Researcher: A lone aromatic residue, a phenylalanine, sits among methionines, leucines and acidic side chains at a mostly helical site on our target, a plasmid stabilization protein from Campylobacterales. The binder is a nanobody, numbered sequentially along its chain rather than by an antibody scheme.

The target sequence is: MQIVRSRGYLLDLQEIMEYIAKDSLEQAFKFEMDLDSKINKLDYMPYKCRKSIYFDDKNIRDLIFKGYVVTYRIESDKIMVIAIIKYRNYREES

The starting nanobody is: EVQLVESGGGVVQPGGSLRLSCAASGFTFSNSYMYWYRQAAGIERELIAFIDPHGIILYVDSVKGRFTISRDNSENTMYLQMNSLRAEDTGLYYCAAAVKQSSSGKKRTYWGQGTLVTVSS

Modelled complex:
């Protein structure tokens, strides 16, 4: 099963990494490498993460990572990684 | 075997430009996390620029706006375009790659031998 990162996800990730890099470029690098390791394992058990709180669709899942939420969609031949947001913003959606 | 070979260093005047190249072999370049480090005399090696497999690019503030990192996956080569060079940019410039080991899944960092950049009038 192919894992595809959307443009929106990559823009979100760039912004987060720039925020982390204000303190340490090496911490930003480590954040991404650890996150990519988690995302690259999603094809093993795609439904193990919780159903997204934003969508009434069992194919849209949320991966929690170090205070962030990665939202992805399970499709017939691929996993689409849609967005990453800070966990506080996720819970404060209103 | 993994090899990283830097080139393009030299002597330039302040305000000048240089383009460094890092030729890579022995691993899947398109999936790699690539770095430029520099080391001035008496200072620990510092990370100055980063490019990931997805096109995310980060710089340390001291080079932002003057240096541009890029990669060409068809040539297995990373570049550092250095413009508006200053005396404090003098140092040994290393490329580095973080590569996931297929047998263990652990990441290992590989280093080139470095290319010297001297900015002097």

Modeller: Every statement about binding here rests on a predicted assessment of the interface, so structures and outcomes alike are computed, not measured. Each variant makes a substitution in the best nanobody so far, the incumbent, and is compared with it.

Researcher: What does H54D, in CDR2, do?

Modeller: Predicted affinity falls sharply. The binder's H54 lies against target R5 and L10 and hydrogen-bonds to target D36, whereas the variant cannot be placed reliably. A plausible reading is that aspartate removes the ring and brings a negative charge toward an acidic partner.

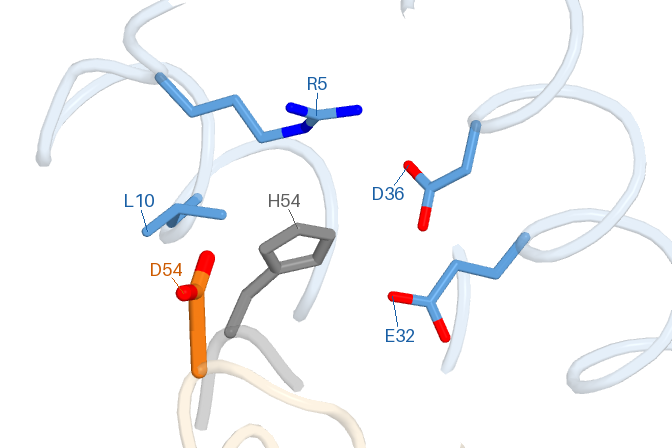
H54D laid onto the earlier design's pose, with the old side chain gray, the new one orange, and target R5, L10, E32 and D36 blue. These views use one predicted model apiece and draw its polar contacts as dashes; some don't hold up in repeat predictions, and the text doesn't count them.

Researcher: And H54A at the same position?

Modeller: It scores below the incumbent, and its binding geometry is also uncertain. Alanine adds no charge, which suggests that simply losing the histidine ring and its contacts has a cost.

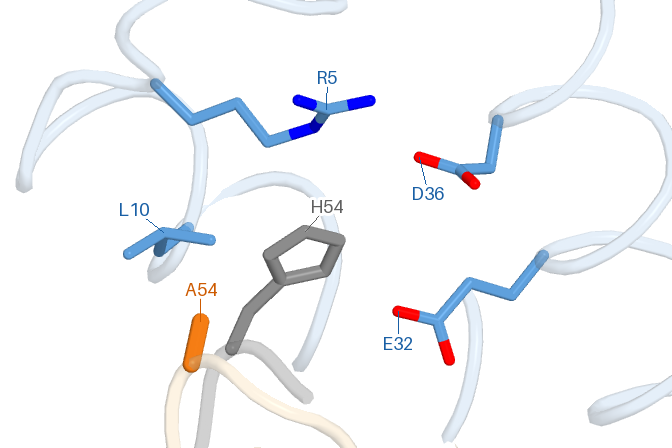
H54A beside target R5, L10, E32 and D36.

Researcher: How does D52Y, also in CDR2, fare?

Modeller: Predicted binding is greatly reduced. The binder's D52 touches target E32, with its negative charge close to both that residue and target D36. Tyrosine removes the repulsion, yet no dependable complex emerges. Its large ring may not fit the available space.

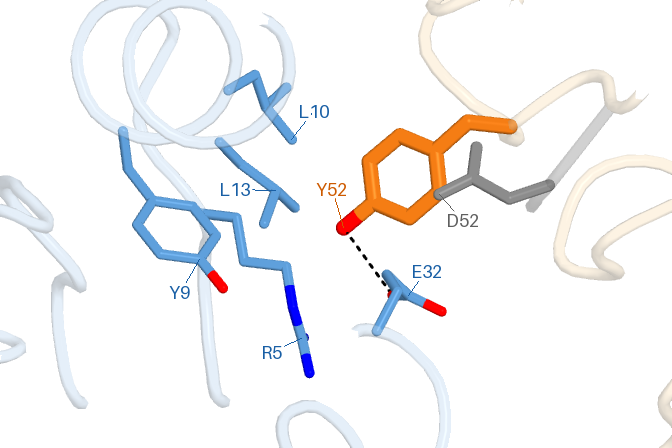
D52Y with target R5, Y9, L10, L13 and E32.

Researcher: What about Y33N in CDR1?

Modeller: That variant scores far below the incumbent. The binder's Y33 rests against target E32 and M33 and hydrogen-bonds to target D36. There is no trustworthy placement for the variant, but asparagine is probably too short to supply both the packing and the bond.

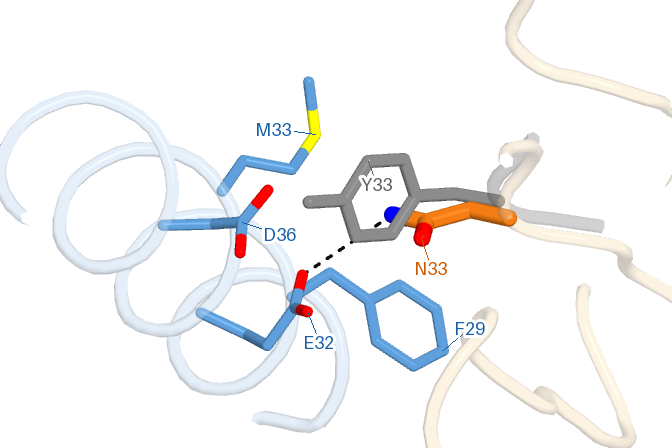
Y33N near target F29, E32, M33 and D36.

Researcher: Back in CDR2, what follows from I56R?

Modeller: A large fall in predicted affinity. The binder's I56 nestles against L13, Q14 and M17 on a target helix. With arginine, the arrangement of the complex is unresolved. A long, charged side chain is likely a poor match for this largely nonpolar patch.

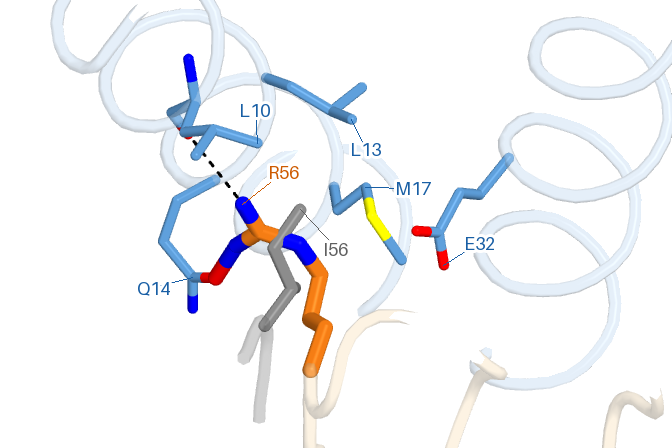
I56R among target L10, L13, Q14, M17 and E32.

Researcher: How does H54L compare?

Modeller: It lands far below the incumbent, without a credible bound orientation. Leucine could in principle pack against target L10, but it has neither histidine's flat ring nor its polar nitrogens. Hydrophobicity alone appears insufficient here.

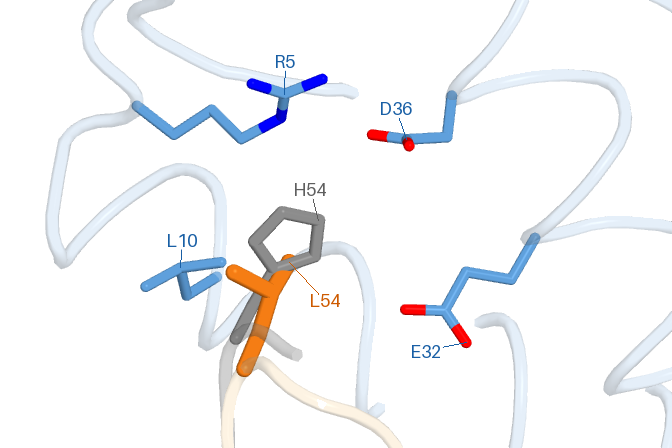
H54L alongside target R5, L10, E32 and D36.

Researcher: What happens with D52N?

Modeller: Predicted binding is reduced. Asparagine keeps roughly the shape of aspartate while dropping the charge near target E32 and D36, so neutralizing this position is apparently not enough. The variant's placement is too uncertain for contacts to explain the loss.

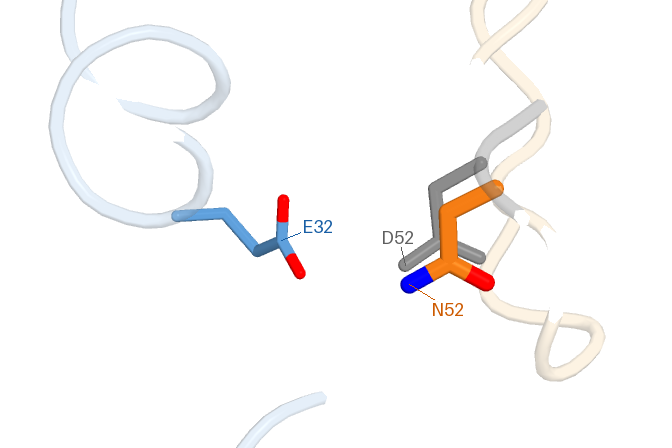
D52N next to target E32.

Researcher: Turning to CDR3, what does K107Y do?

Modeller: Predicted affinity rises, and this variant becomes the incumbent. Both lysine and tyrosine contact target M33, but an aromatic ring plausibly offers methionine a broader, uncharged surface. Framework contacts appear as well, with binder L47 reaching target E26 and binder V60 reaching target L25, so the benefit may extend beyond the substituted residue.

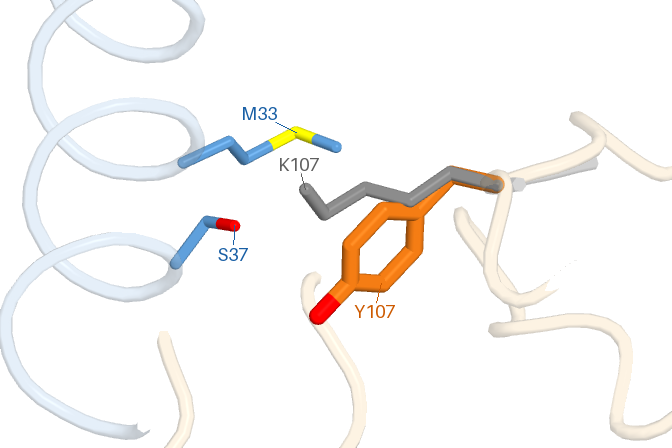
K107Y with target M33 and S37.

Researcher: With K107Y carried forward, what about H54F?

Modeller: Predicted binding is essentially unchanged, and histidine stays. Phenylalanine keeps the packing against target R5 and L10. It cannot hydrogen-bond to target D36, and the backbone bond from binder I57 to target Q14 also disappears. A flat, neutral ring of similar size seems to make up for those losses.

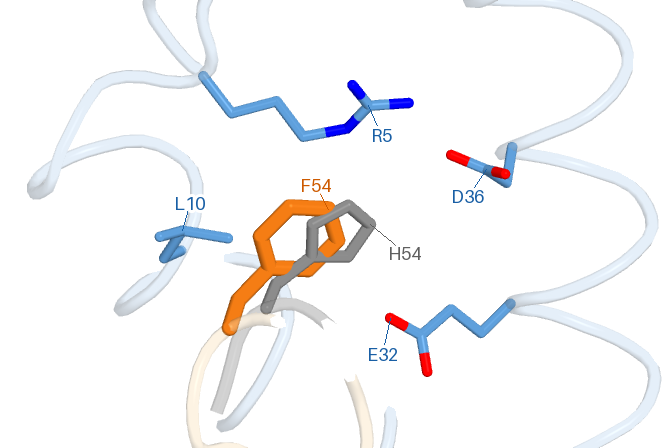
H54F near target R5, L10, E32 and D36.

Researcher: And Y107F?

Modeller: It scores about level with the incumbent, which keeps its tyrosine. Phenylalanine meets target M33 just as tyrosine does. That suggests the ring is what counts at binder position 107, with little contribution from the hydroxyl.

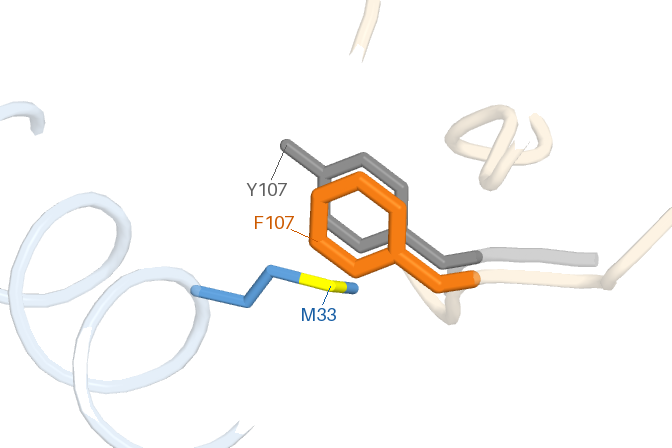
Y107F beside target M33.

Researcher: What is the effect of I56S?

Modeller: Predicted affinity falls. Serine trades the packing against target L13, Q14 and M17 for a hydrogen bond to that glutamine. Elsewhere, binder Y33 gains contact with target F29 and a bond to target E32, and binder F50 reaches target L25, while binder H54 loses its bond to target D36. Taken with the arginine result, this points to a need for nonpolar bulk at position 56.

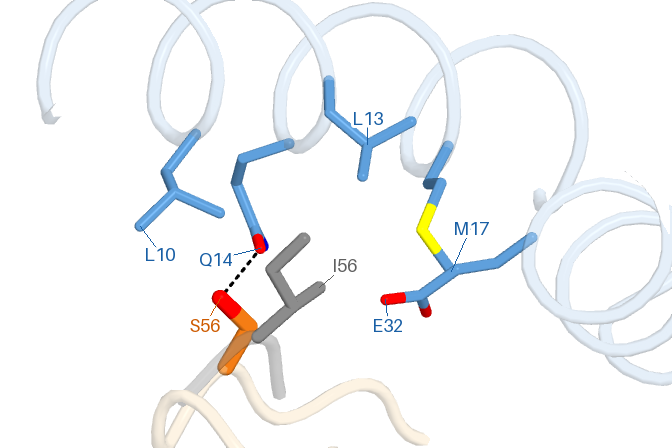
I56S with target L10, L13, Q14, M17 and E32.

Researcher: Where does H54E rank?

Modeller: Below the incumbent. Glutamate still touches target L10 but loses the contact with target R5 and the bond to target D36. Binder I57 also loses its backbone bond, although binder Y107 now reaches target D36. No salt bridge to the nearby arginine appears, and as with aspartate, the target's acidic residues may disfavor the charge.

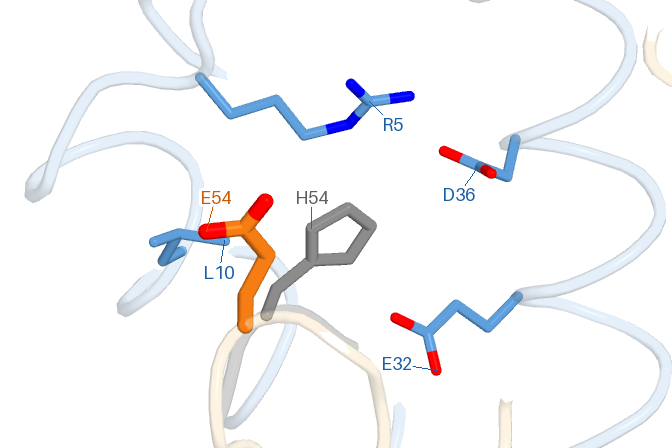
H54E among target R5, L10, E32 and D36.

Researcher: What does I57W, in CDR2, change?

Modeller: Predicted binding stays about the same, so the substitution is not kept. Either residue bonds to target Q14 through its backbone, which probably explains the tolerance for a much larger side chain. Binder V60 loses touch with target L25, and binder D52 comes near the like charge of target D36, with no clear net effect.

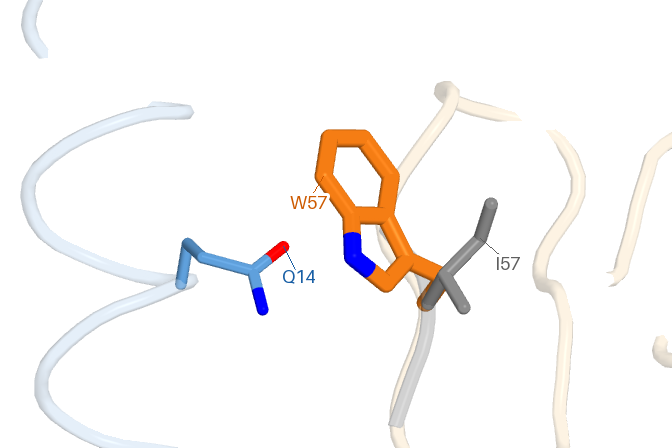
I57W next to target Q14.

Researcher: How about D52K?

Modeller: Predicted affinity drops steeply. In the incumbent, binder D52 sits against the similarly charged target E32, so a positive residue might look complementary. Yet the lysine variant has no reliable docking arrangement. As with tyrosine, the side chain may be too large, whatever its charge.

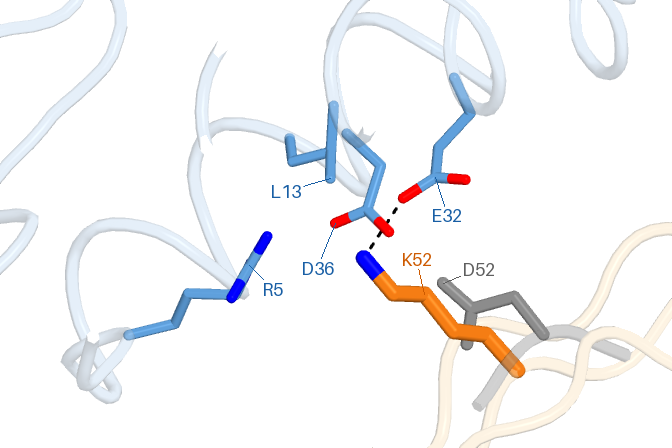
D52K with target R5, L13, E32 and D36.

Researcher: At the end of CDR2, what does L58H do?

Modeller: It reduces predicted binding. The binder's L58 spans target M17, E18 and L25. Histidine retains the methionine and leucine contacts but loses the glutamate, and the neighboring backbone bond from binder I57 to target Q14 goes too. A polar ring seems to fit this surface less well than an aliphatic side chain.

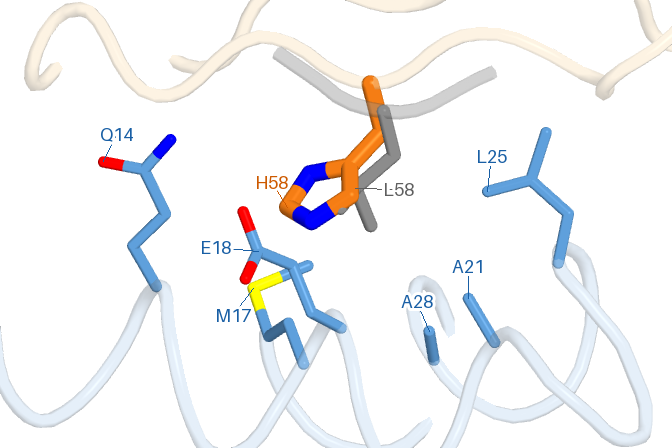
L58H near target Q14, M17, E18, A21, L25 and A28.

Researcher: And D52S?

Modeller: Predicted affinity rises sharply, making this the new incumbent. Serine hydrogen-bonds to target E32, where aspartate presents a like charge. Binder I56 extends its packing to target L10 and E32, and binder L58 adds target A21. In exchange, binder L47 leaves target E26, and binder H54 gives up both target L10 and its bond to target D36.

Since asparagine, tyrosine and lysine also remove the negative charge and all lower predicted affinity, the likely advantage is a hydrogen-bond donor small enough to let the loop settle against the target.

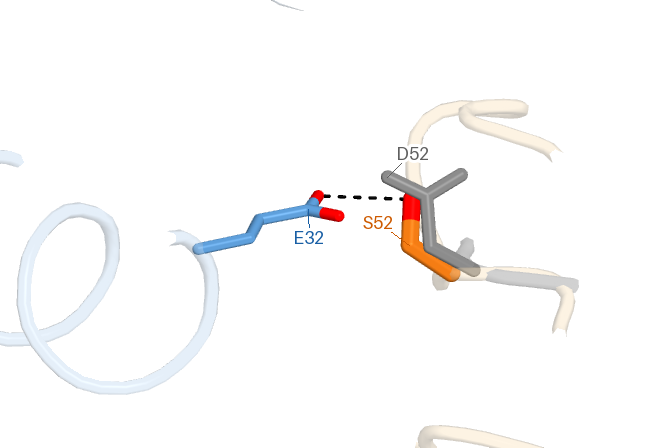
D52S beside target E32.

Researcher: On top of D52S/K107Y, what comes of Y35F in CDR1?

Modeller: Predicted binding is improved, and the substitution joins the incumbent. Either ring lies against target F29, and no other contact changes, so the contacts do not explain the gain. One possibility is that phenylalanine avoids burying a hydroxyl that has no partner in the target.

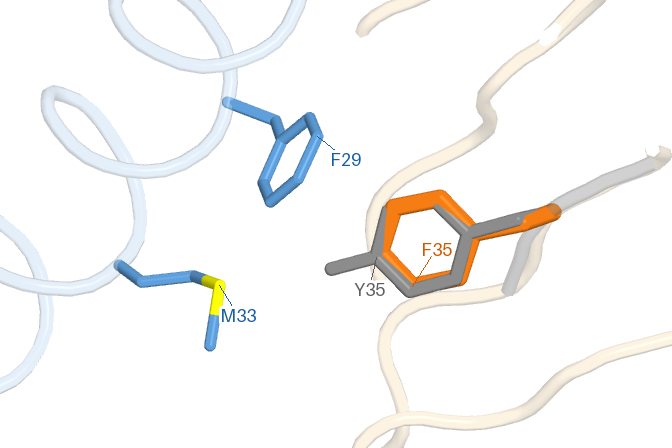
Y35F with target F29 and M33.

Researcher: What does F50R, in CDR2, do to that incumbent?

Modeller: It lowers predicted affinity a great deal. Arginine preserves the contact with target F29 and even forms a salt bridge with target E32. Binder L58 also gains target F29, while binder V60 loses target L25. The salt bridge presumably cannot repay the cost of replacing an aromatic ring with a charge in hydrophobic surroundings.

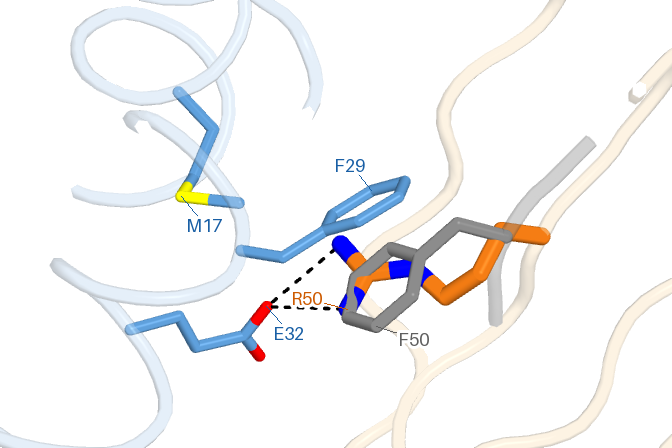
F50R alongside target M17, F29 and E32.

Researcher: How does H54Y fare?

Modeller: It scores below the incumbent. Here binder H54 touches only target R5, whereas tyrosine lies against target R5, L10 and D36 and hydrogen-bonds to that aspartate. These added contacts do not account for the decline. The longer side chain might strain the loop, but the neutral H54F result comes from a different incumbent, so the hydroxyl cannot be singled out.

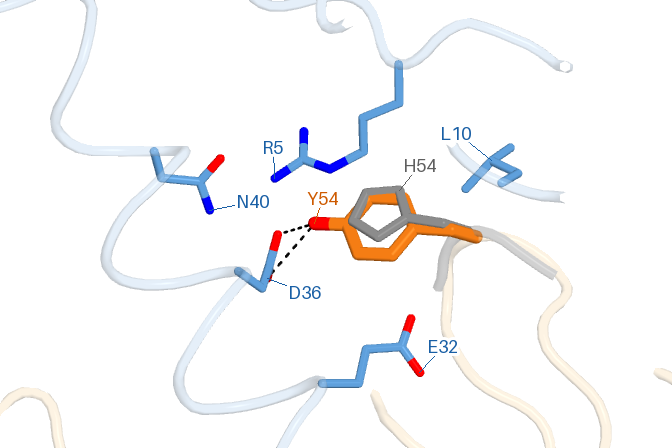
H54Y with target R5, L10, E32, D36 and N40.

Researcher: Which design ranks highest overall?

Modeller: The Y35F/D52S/K107Y variant, which scores far above the start and has a confidently predicted interface.

Its sequence is: EVQLVESGGGVVQPGGSLRLSCAASGFTFSNSYMFWYRQAAGIERELIAFISPHGIILYVDSVKGRFTISRDNSENTMYLQMNSLRAEDTGLYYCAAAVKQSSSGKYRTYWGQGTLVTVSS

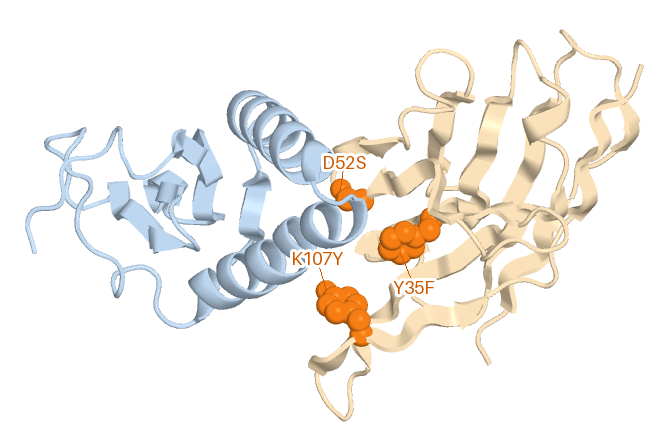
The whole final complex, with the target pale blue, the binder pale orange and the Y35F/D52S/K107Y side chains as orange spheres.

Researcher: So what does this target want from a binder?

Modeller: The predictions favor nonpolar cover for its helices. Binder F35 and F50 meet target F29, and an aromatic ring at binder position 107, either tyrosine or phenylalanine, suits target M33. Aliphatic side chains at binder positions 56 and 58 cover the target stretch from L10 to L25. Binder L47, V60 and A98 add packing, though no variant tests them.

Polar contacts are favored in particular places. Tyrosine at binder position 33 combines packing with a bond to target D36, and a small serine at binder position 52 bonds to target E32. Binder position 57 works through its backbone and accepts isoleucine or tryptophan. Binder position 54, beside target R5, prefers histidine, matched only by phenylalanine in an earlier incumbent.

The predictions disfavor arginine at binder positions 50 and 56, acidic or aliphatic residues at 54, bulky ones at 52, and polar replacements that sacrifice packing at 33, 56 or 58. They reward a side chain whose size and chemistry fit its surroundings more consistently than they reward an extra hydrogen bond or salt bridge.